# Designing a nanobody against a taro gag domain protein

The target is a retrotransposon gag domain-containing protein from taro, Colocasia esculenta, possibly a single domain of it. The site is mostly helical, running from D74 to E101 and into the loop G103 to V107, with M35 nearby.

Target sequence: MQTQAHTQAALQAQLEAQAQVPVPQAQDHGRPSIMERFKRMSPPSFKGESDPLLAESWMREIEKIFRAIRCTEDDKVTLATYMLQERADVWWSSLLRTRFEDGAVKVGWDEFVRLFRAKFVPEHIQDKMEQESLS

Starting nanobody, the binder: QVQLQESGGGLVQAGGSLRLSCAASGNISSFLGMGWYRQAPGKEREFVAAILLKGRTYYADSVKGRFTISRDNAKNTVYLQMNSLKPEDTAVYYCASADYGYWGQGTQVTVSS

The predicted pose of the binder on its target:
Amino acid sequence: MQTQAHTQAALQAQLEAQAQVPVPQAQDHGRPSIMERFKRMSPPSFKGESDPLLAESWMREIEKIFRAIRCTEDDKVTLATYMLQERADVWWSSLLRTRFEDGAVKVGWDEFVRLFRAKFVPEHIQDKMEQESLS
Amino acid sequence: QVQLQESGGGLVQAGGSLRLSCAASGNISSFLGMGWYRQAPGKEREFVAAILLKGRTYYADSVKGRFTISRDNAKNTVYLQMNSLKPEDTAVYYCASADYGYWGQGTQVTVSS
Repeated sequence: MQTQAHTQAALQAQLEAQAQVPVPQAQDHGRPSIMERFKRMSPPSFKGESDPLLAESWMREIEKIFRAIRCTEDDKVTLATYMLQERADVWWSSLLRTRFEDGAVKVGWDEFVRLFRAKFVPEHIQDKMEQESLS
Repeated sequence: QVQLQESGGGLVQAGGSLRLSCAASGNISSFLGMGWYRQAPGKEREFVAAILLKGRTYYADSVKGRFTISRDNAKNTVYLQMNSLKPEDTAVYYCASADYGYWGQGTQVTVSS
């Protein structure tokens, strides 16, 4: 049937175009998307490890990348949570499920940071880190 | 600013199918997650389904097994395939984005007996 051959040829042409010739993309006239620019900075993953210092280190590195690429506030939660894996991804997905079920879908960066720290950085560790930064 | 546009609603007989679309437009390249809600006359808006950036999906108990949410990231569009429709599914269906807290205008679905 000609439909399968036509579809496969169209797919192959699309892949070759993406691999061979940079063309302007529909949005922003070929500029890399904010996600592409974020990925080029080699952002760290966070798997939900029990060590709170890993959680704080991850957050600090992500925020450094946000400053370097000058992302807007609207993109920060999406970019950061893209790098969550394993237990951290499960935690975040469950939190979003609850918010969708309650109709409270907005999650801003400041709220994400509070929720993240409440989950992965216990209060006594947060207090210790604040004391050390004041020295 | 992000705009959400629903489409695909209409009139269908019980047992039939419809596919709703929610297109996100504006200067976005991705989105954290999208949800579908519905509101029948005289009732509160209720959750229907959600799909998250990494593909996880969630459904209200009343639609599990009949509705399927899916996403086309290249088009920034989320779909709700609604099968085995019942008169109780009659409502205005809204999409919402967790990334931005925005809601679409809604699309009417009417299921006749």

Residues are numbered sequentially along each chain. All structures and binding outcomes here are computed predictions, and none has been measured. Each trial is made from, and compared with, the best design so far.

## Trial 1: M34F/Y58E/G101W

Problem: What does M34F/Y58E/G101W, spanning all three CDRs, do to the starting design?

Solution: Computed binding drops sharply, and the model cannot place the binder reliably. Binder Y58 had rested against target R97, while M34 and G101 only grazed the target. Losing the ring or adding bulk could be responsible.

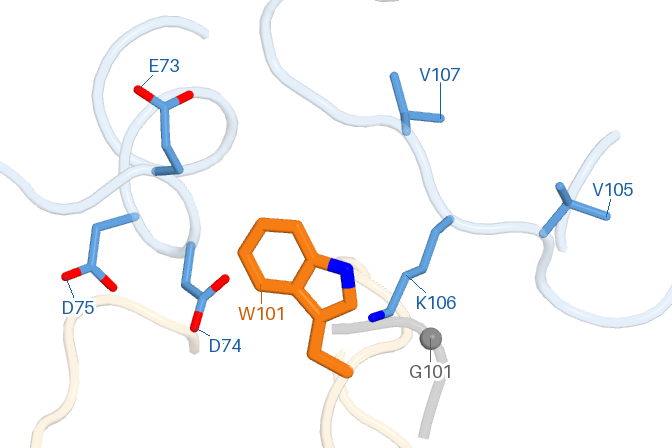
G101W near target D74, V105 and K106, with the old side chain gray, the new one orange and target residues blue. Here and below, any dashes link polar atoms that lie close in one sampled model; the text follows the consensus of the predictions, so the two can differ.

## Trial 2: R56K/D99R/Y100N

Problem: How does R56K/D99R/Y100N, in CDR2 and CDR3, fare?

Solution: It is a far poorer predicted binder, with no dependable pose. The replacements disturb binder R56's salt bridge to target D89, D99's hydrogen bond to target T78 and Y100's contact with target D74. Their effects cannot be separated.

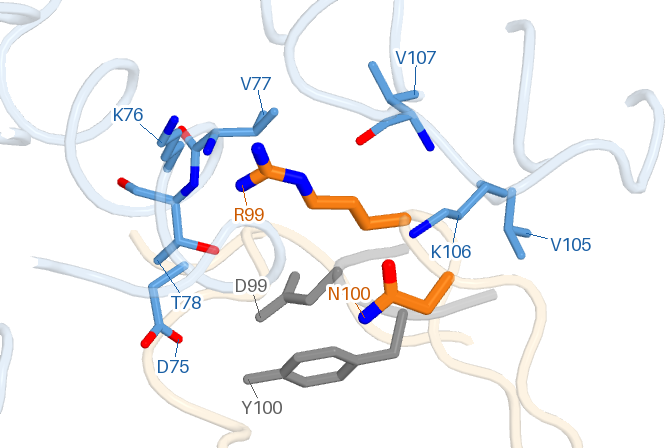
D99R/Y100N laid onto the earlier pose, near target D75, T78 and K106.

## Trial 3: L52V/D99E/Y100W

Problem: L52V/D99E/Y100W shortens a CDR2 side chain and enlarges two in CDR3. What follows?

Solution: It is predicted to weaken binding, and the pose is uncertain. Binder L52 had lain against target S93, L96 and F100, which valine may struggle to reach. E99 and W100 may also fit poorly near target T78 and D74.

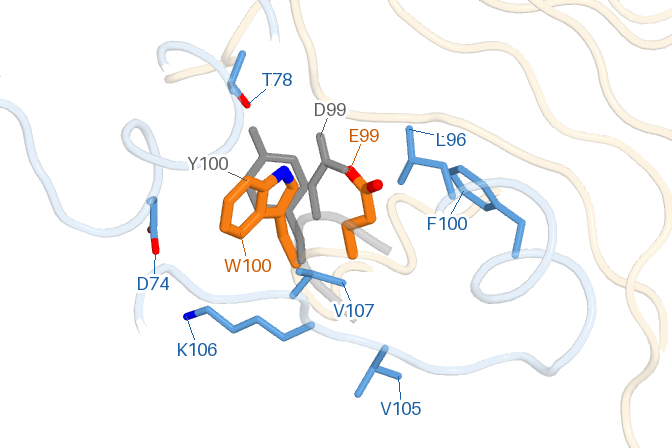
Y100W/D99E with target D74, T78 and V105.

## Trial 4: Y58F/D99N

Problem: What comes of Y58F/D99N, which removes a CDR2 hydroxyl and a CDR3 charge?

Solution: Computed binding goes up, making this the best design so far. Binder F58 keeps the contact with target R97 and adds S93, and binder A98 now meets target V105. N99 preserves the hydrogen bond to target T78, plausibly with less repulsion from the target's D74 and D75. Either replacement could drive the gain.

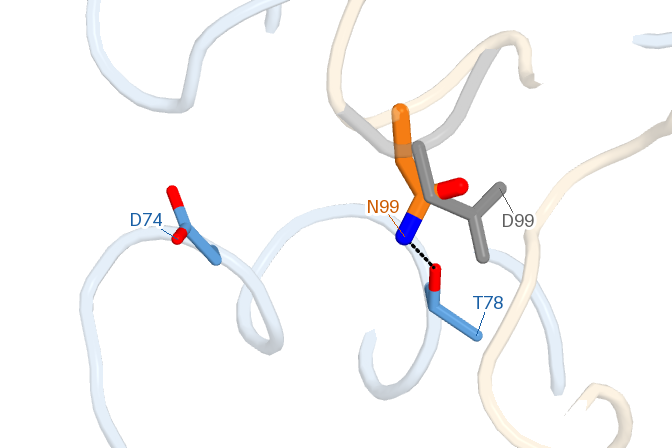
D99N beside target D74 and T78.

## Trial 5: G35Q/Y100K

Problem: How does G35Q/Y100K, in CDR1 and CDR3, affect binding?

Solution: The variant is predicted to bind more tightly, and both replacements are kept. Binder Y100 had touched target D74 and hydrogen-bonded to D75. Lysine forms a salt bridge with D75 and bonds to D74's backbone, a natural match for this acidic patch.

Binder Q35 presses against target F100, which glycine only brushed. Binder F58 also reaches that ring, though Y37 stops packing against it and L52 leaves target S93.

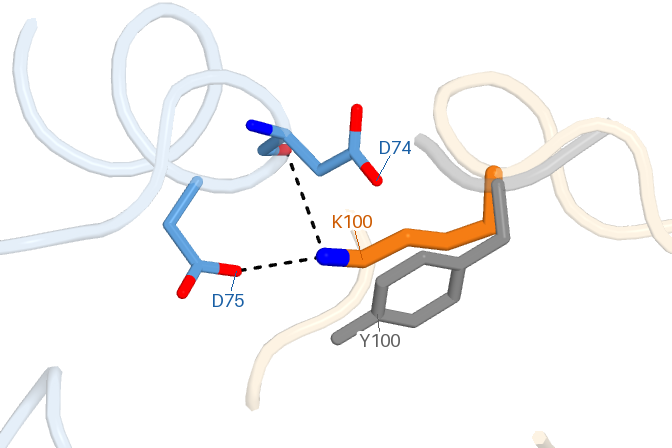
Y100K near target D74 and D75, with the old binder laid onto the new pose.

## Trial 6: K54L/Y59R/N99L

Problem: What happens with K54L/Y59R/N99L, in CDR2 and CDR3?

Solution: Predicted binding weakens greatly. Binder K54 had bridged to target D89 and hydrogen-bonded to the backbones of target Y82 and L84. Leucine, lacking an amino group, keeps only nonpolar contact with Y82.

The pose moves, and binder L32 and L53 lose contacts. Binder R59 gains a backbone bond to target R97, and L99 reaches target F100, A104 and V105, apparently without compensating.

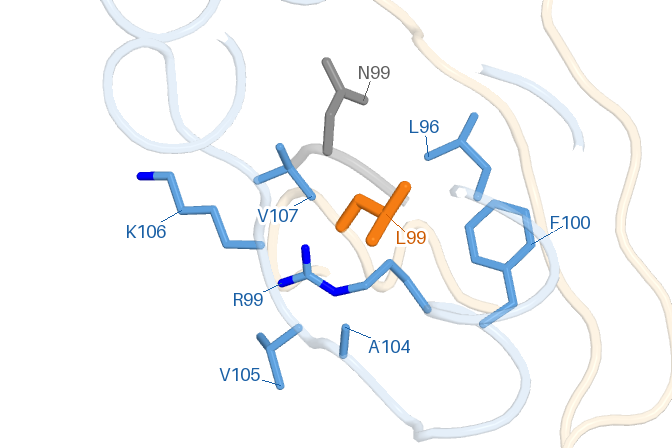
N99L near target F100, A104 and V105, with the old binder laid onto the new pose.

## Trial 7: K54Y/R56K

Problem: K54Y/R56K alters two basic CDR2 residues. What is the result?

Solution: The model finds binding much less likely. Binder K56 reproduces arginine's contacts with target D89 and S93. Y54 hydrogen-bonds to that same pair but gives up lysine's salt bridge and its hold on target Y82 and L84, so position 54 is the likelier cause.

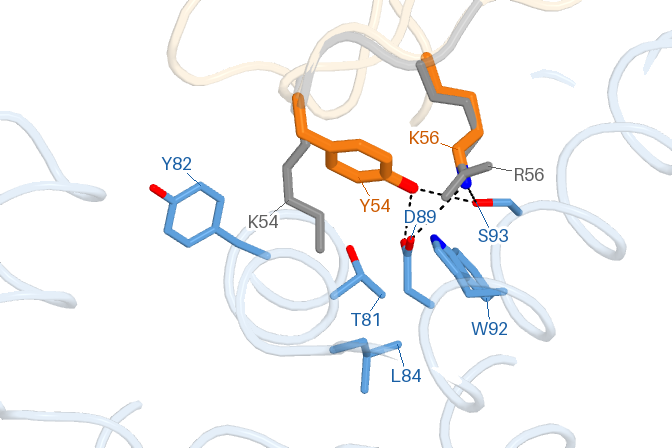
K54Y/R56K among target Y82, L84, D89 and S93.

## Trial 8: F58Y/A98E

Problem: What does F58Y/A98E do, restoring a CDR2 hydroxyl and adding a CDR3 acid?

Solution: Computed binding falls steeply. The pose shifts, and binder Y58 gains a hydrogen bond to target S93's backbone but loses target F100. Binder E98 lies against target V105, which alanine hardly reached, and a charge beside that nonpolar residue may be costly.

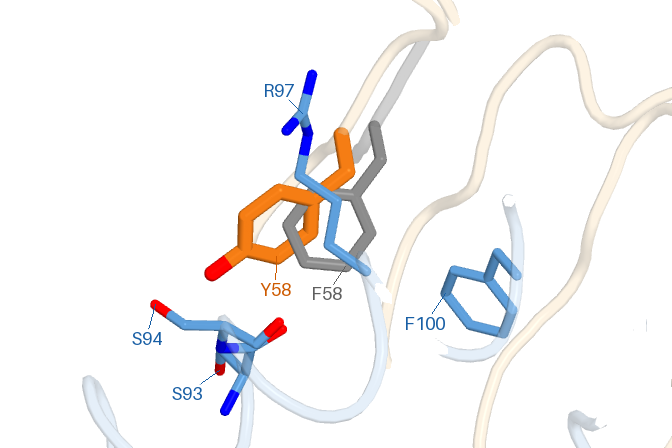
F58Y with target S93, R97 and F100.

## Trial 9: A50W/A98Q/N99A

Problem: How does A50W/A98Q/N99A, in CDR2 and CDR3, compare?

Solution: It is predicted to bind far more weakly, and no trustworthy pose emerges. Binder A50 had sat directly against target F100, where tryptophan may be too large. A98 and N99 had only skimmed the target around V105 and K106.

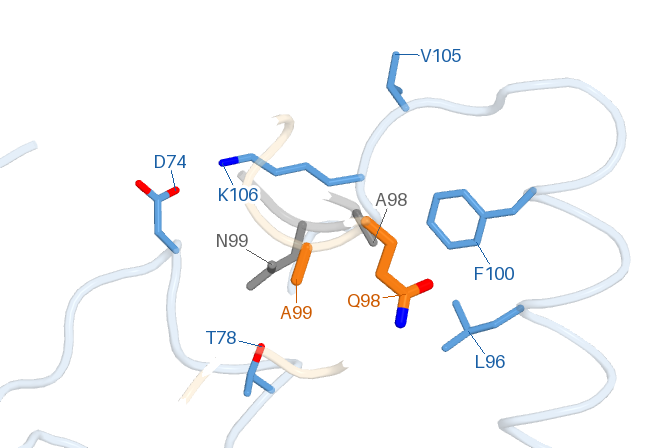
A98Q/N99A near target T78, V105 and K106.

## Trial 10: A50W/K54L

Problem: What happens when A50W/K54L is applied to CDR2?

Solution: This is a much poorer predicted binder, again without a settled pose. It plausibly crowds target F100 while removing the lysine that engages target Y82, L84 and D89. Neither effect is isolated.

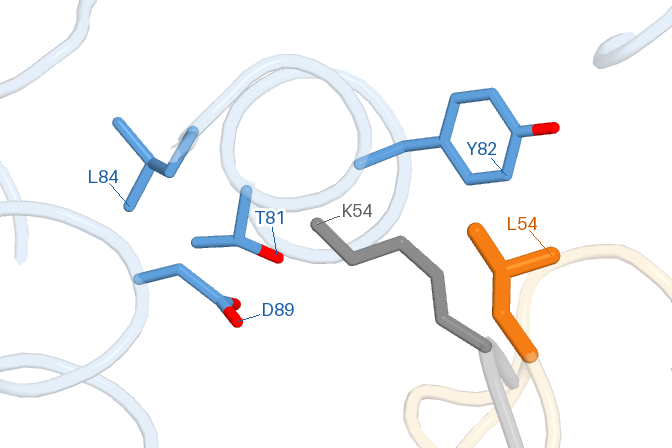
K54L laid onto the earlier pose, near target Y82, L84 and D89.

## Trial 11: G26W/L32I

Problem: What is the effect of G26W/L32I in CDR1?

Solution: Computed binding is about unchanged, and the pair is not kept. Binder I32 retains target T78 and L96, trades W92 for V77 and loses a backbone bond to T78. A similar aliphatic side chain seems tolerated here. Binder W26 merely brushes target P24.

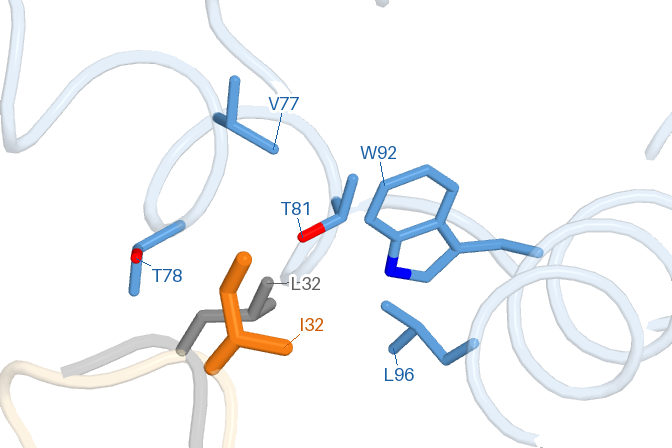
L32I with target V77, T78, W92 and L96.

## Trial 12: L53F/K54R

Problem: L53F/K54R enlarges neighboring CDR2 residues and preserves the charge. How does it fare?

Solution: It is predicted to weaken binding greatly. In a shifted pose, binder F53 adds target M35 to its Y82 contact. R54 still holds target Y82 but loses L84 and the D89 salt bridge, suggesting that lysine's shape matters along with its charge.

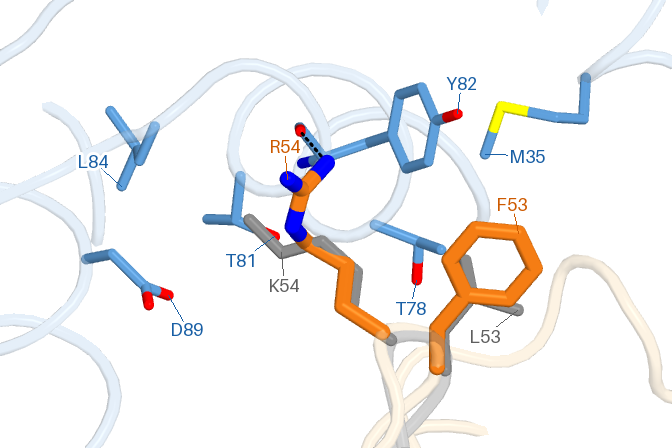
K54R/L53F near target M35, Y82, L84 and D89.

## Trial 13: L32N/F58W

Problem: What follows from L32N/F58W, in CDR1 and CDR2?

Solution: Binding becomes far less likely by the model, which finds no reliable placement. Polar asparagine may suit target W92 and L96 poorly where binder L32 nestled. Tryptophan may also overfill binder F58's place against target S93, R97 and F100.

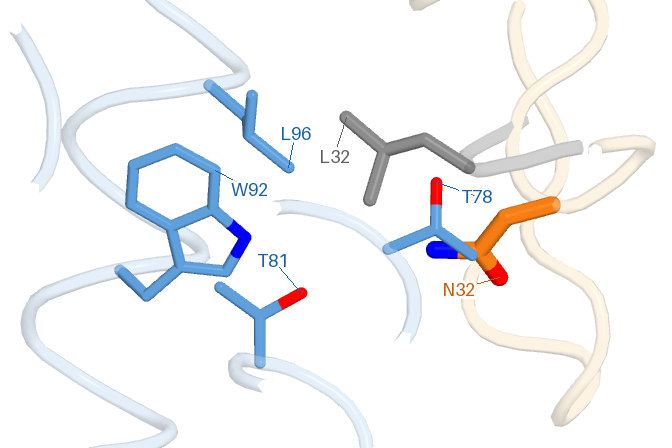
L32N laid onto the earlier pose, near target T78, W92 and L96.

## Trial 14: N27T/S29Y/F58L

Problem: How does N27T/S29Y/F58L, also in CDR1 and CDR2, turn out?

Solution: Computed binding goes down. Binder L58 keeps target R97 and F100 but loses S93, and T27 gives up a faint contact with target S33. As the pose moves, binder Y29 meets target M35 and F31 meets target V77, T78 and W92, while L32 loses its backbone bond to T78. The new contacts apparently do not repay the losses.

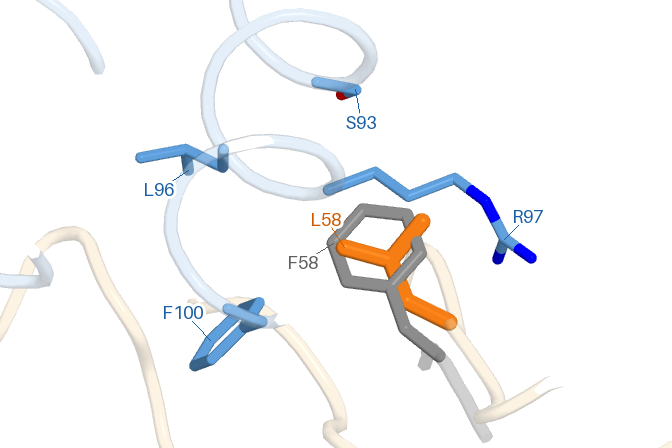
F58L with target S93, R97 and F100.

## Trial 15: Y59F/S97K

Problem: What does Y59F/S97K, in CDR2 and CDR3, do?

Solution: The variant is predicted to bind much more weakly. Binder position 59 only grazes target R97 either way, and binder position 97 makes no steady contact. The pose changes, bringing binder N99 against target K106 and V107, but the contacts do not explain the drop.

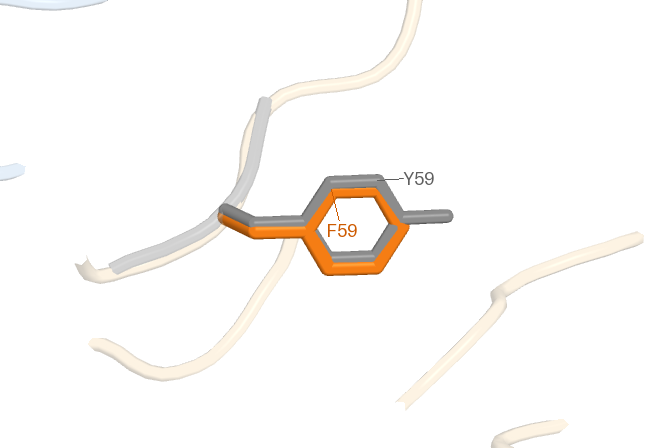
Y59F with the old binder laid onto the new pose, and no target residue close enough to draw.

## Trial 16: L32Y/A50W/Y59S

Problem: What comes of L32Y/A50W/Y59S, in CDR1 and CDR2?

Solution: Predicted binding declines sharply. Binder W50 spreads over target L96, R97 and F100, but the pose shifts and binder F47 and L52 both lose F100, consistent with crowding. Binder Y32 gains target V77 and a bond to V107's backbone while losing W92. Binder S59, like tyrosine, hardly touches target R97.

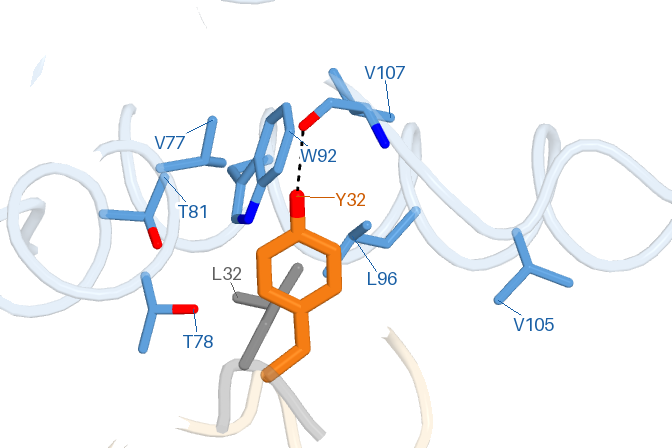
L32Y among target V77, T78, W92, L96 and V107.

## Trial 17: A50G/R56G

Problem: A50G/R56G removes two CDR2 side chains. What happens?

Solution: It is a poorer predicted binder. Binder position 50 loses target F100, and position 56 loses its salt bridge to target D89 and hydrogen bond to S93. Binder L52 regains target S93, evidently too little to make up for this.

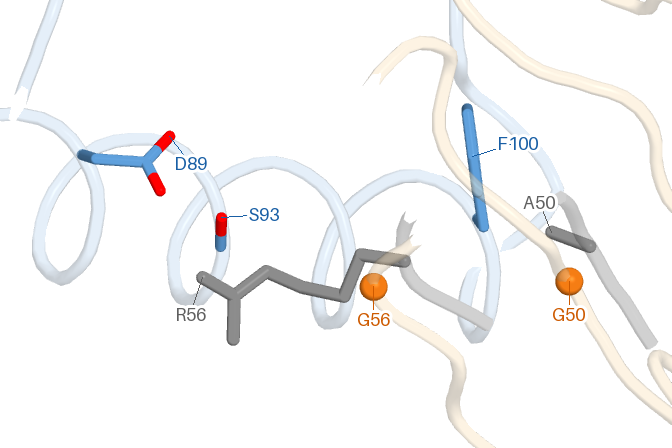
R56G/A50G near target D89, S93 and F100.

## Trial 18: N27E/S29N/Q35P

Problem: How does N27E/S29N/Q35P, all in CDR1, affect binding?

Solution: It is predicted to strengthen binding and is kept. Binder P35 takes over glutamine's contact with target F100, while E27 and N29 have no steady partners. Binder F58 leaves that ring, but L52 regains target S93, N99 forms a backbone bond with target V105, and K100 adds a salt bridge to target D74. Proline may help seat the binder, though no variant tests it alone.

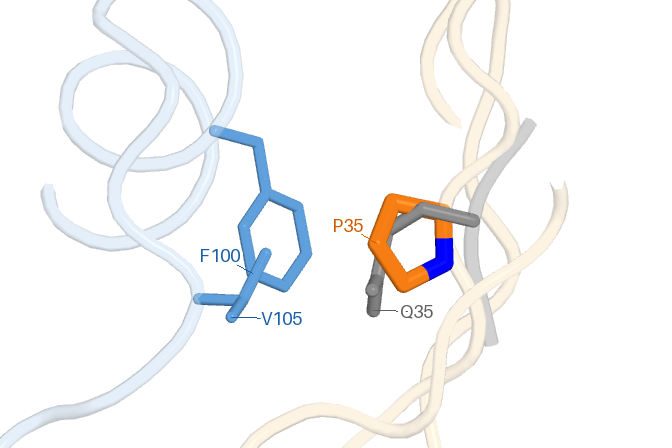
Q35P near target F100 and V105, with the old binder laid onto the new pose.

## The resulting design

The best design overall comes from trial 18 and carries N27E/S29N/G35P/Y58F/D99N/Y100K relative to the start. It is predicted to bind far more tightly than the starting nanobody, with a confidently modelled interface.

Final sequence: QVQLQESGGGLVQAGGSLRLSCAASGEINSFLGMPWYRQAPGKEREFVAAILLKGRTFYADSVKGRFTISRDNAKNTVYLQMNSLKPEDTAVYYCASANKGYWGQGTQVTVSS

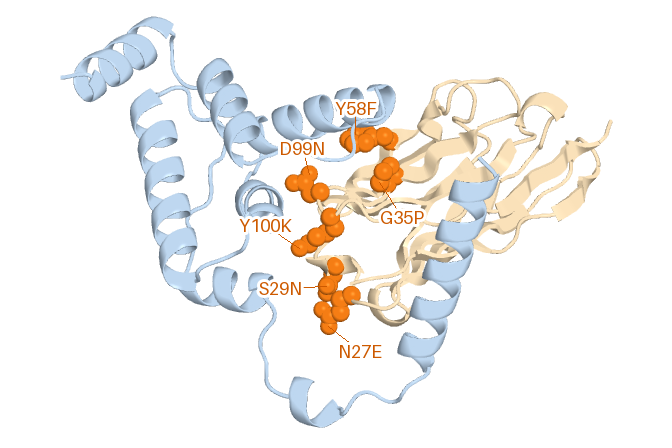
The final complex, with the target pale blue, the binder pale orange and side chains that differ from the start as orange spheres.

## What this target wants from a binder

The predictions favor a close nonpolar fit around target F100, supplied by binder P35, F47, A50, L52 and A98, with Y37 bonding to its backbone. Beside this core, they favor an aliphatic residue at binder 32 against target T78 and L96, and phenylalanine at binder 58 against target S93 and R97.

The target's acidic patches appear to want positive partners: binder K54 and R56 at D89, and binder K100 at D74 and D75. K54 also holds the backbones of target Y82 and L84. Neutral N99 in the binder suits the target's V105 to V107 loop.

Because replacements come in groups, the cautions are inferences. The predictions argue against replacing binder K54, putting tryptophan at 50, making 32 polar, adding an acid at 98, or stripping the side chains from 50 and 56 together. Added bulk that moves the pose tends to lower computed binding, even when it brings new contacts.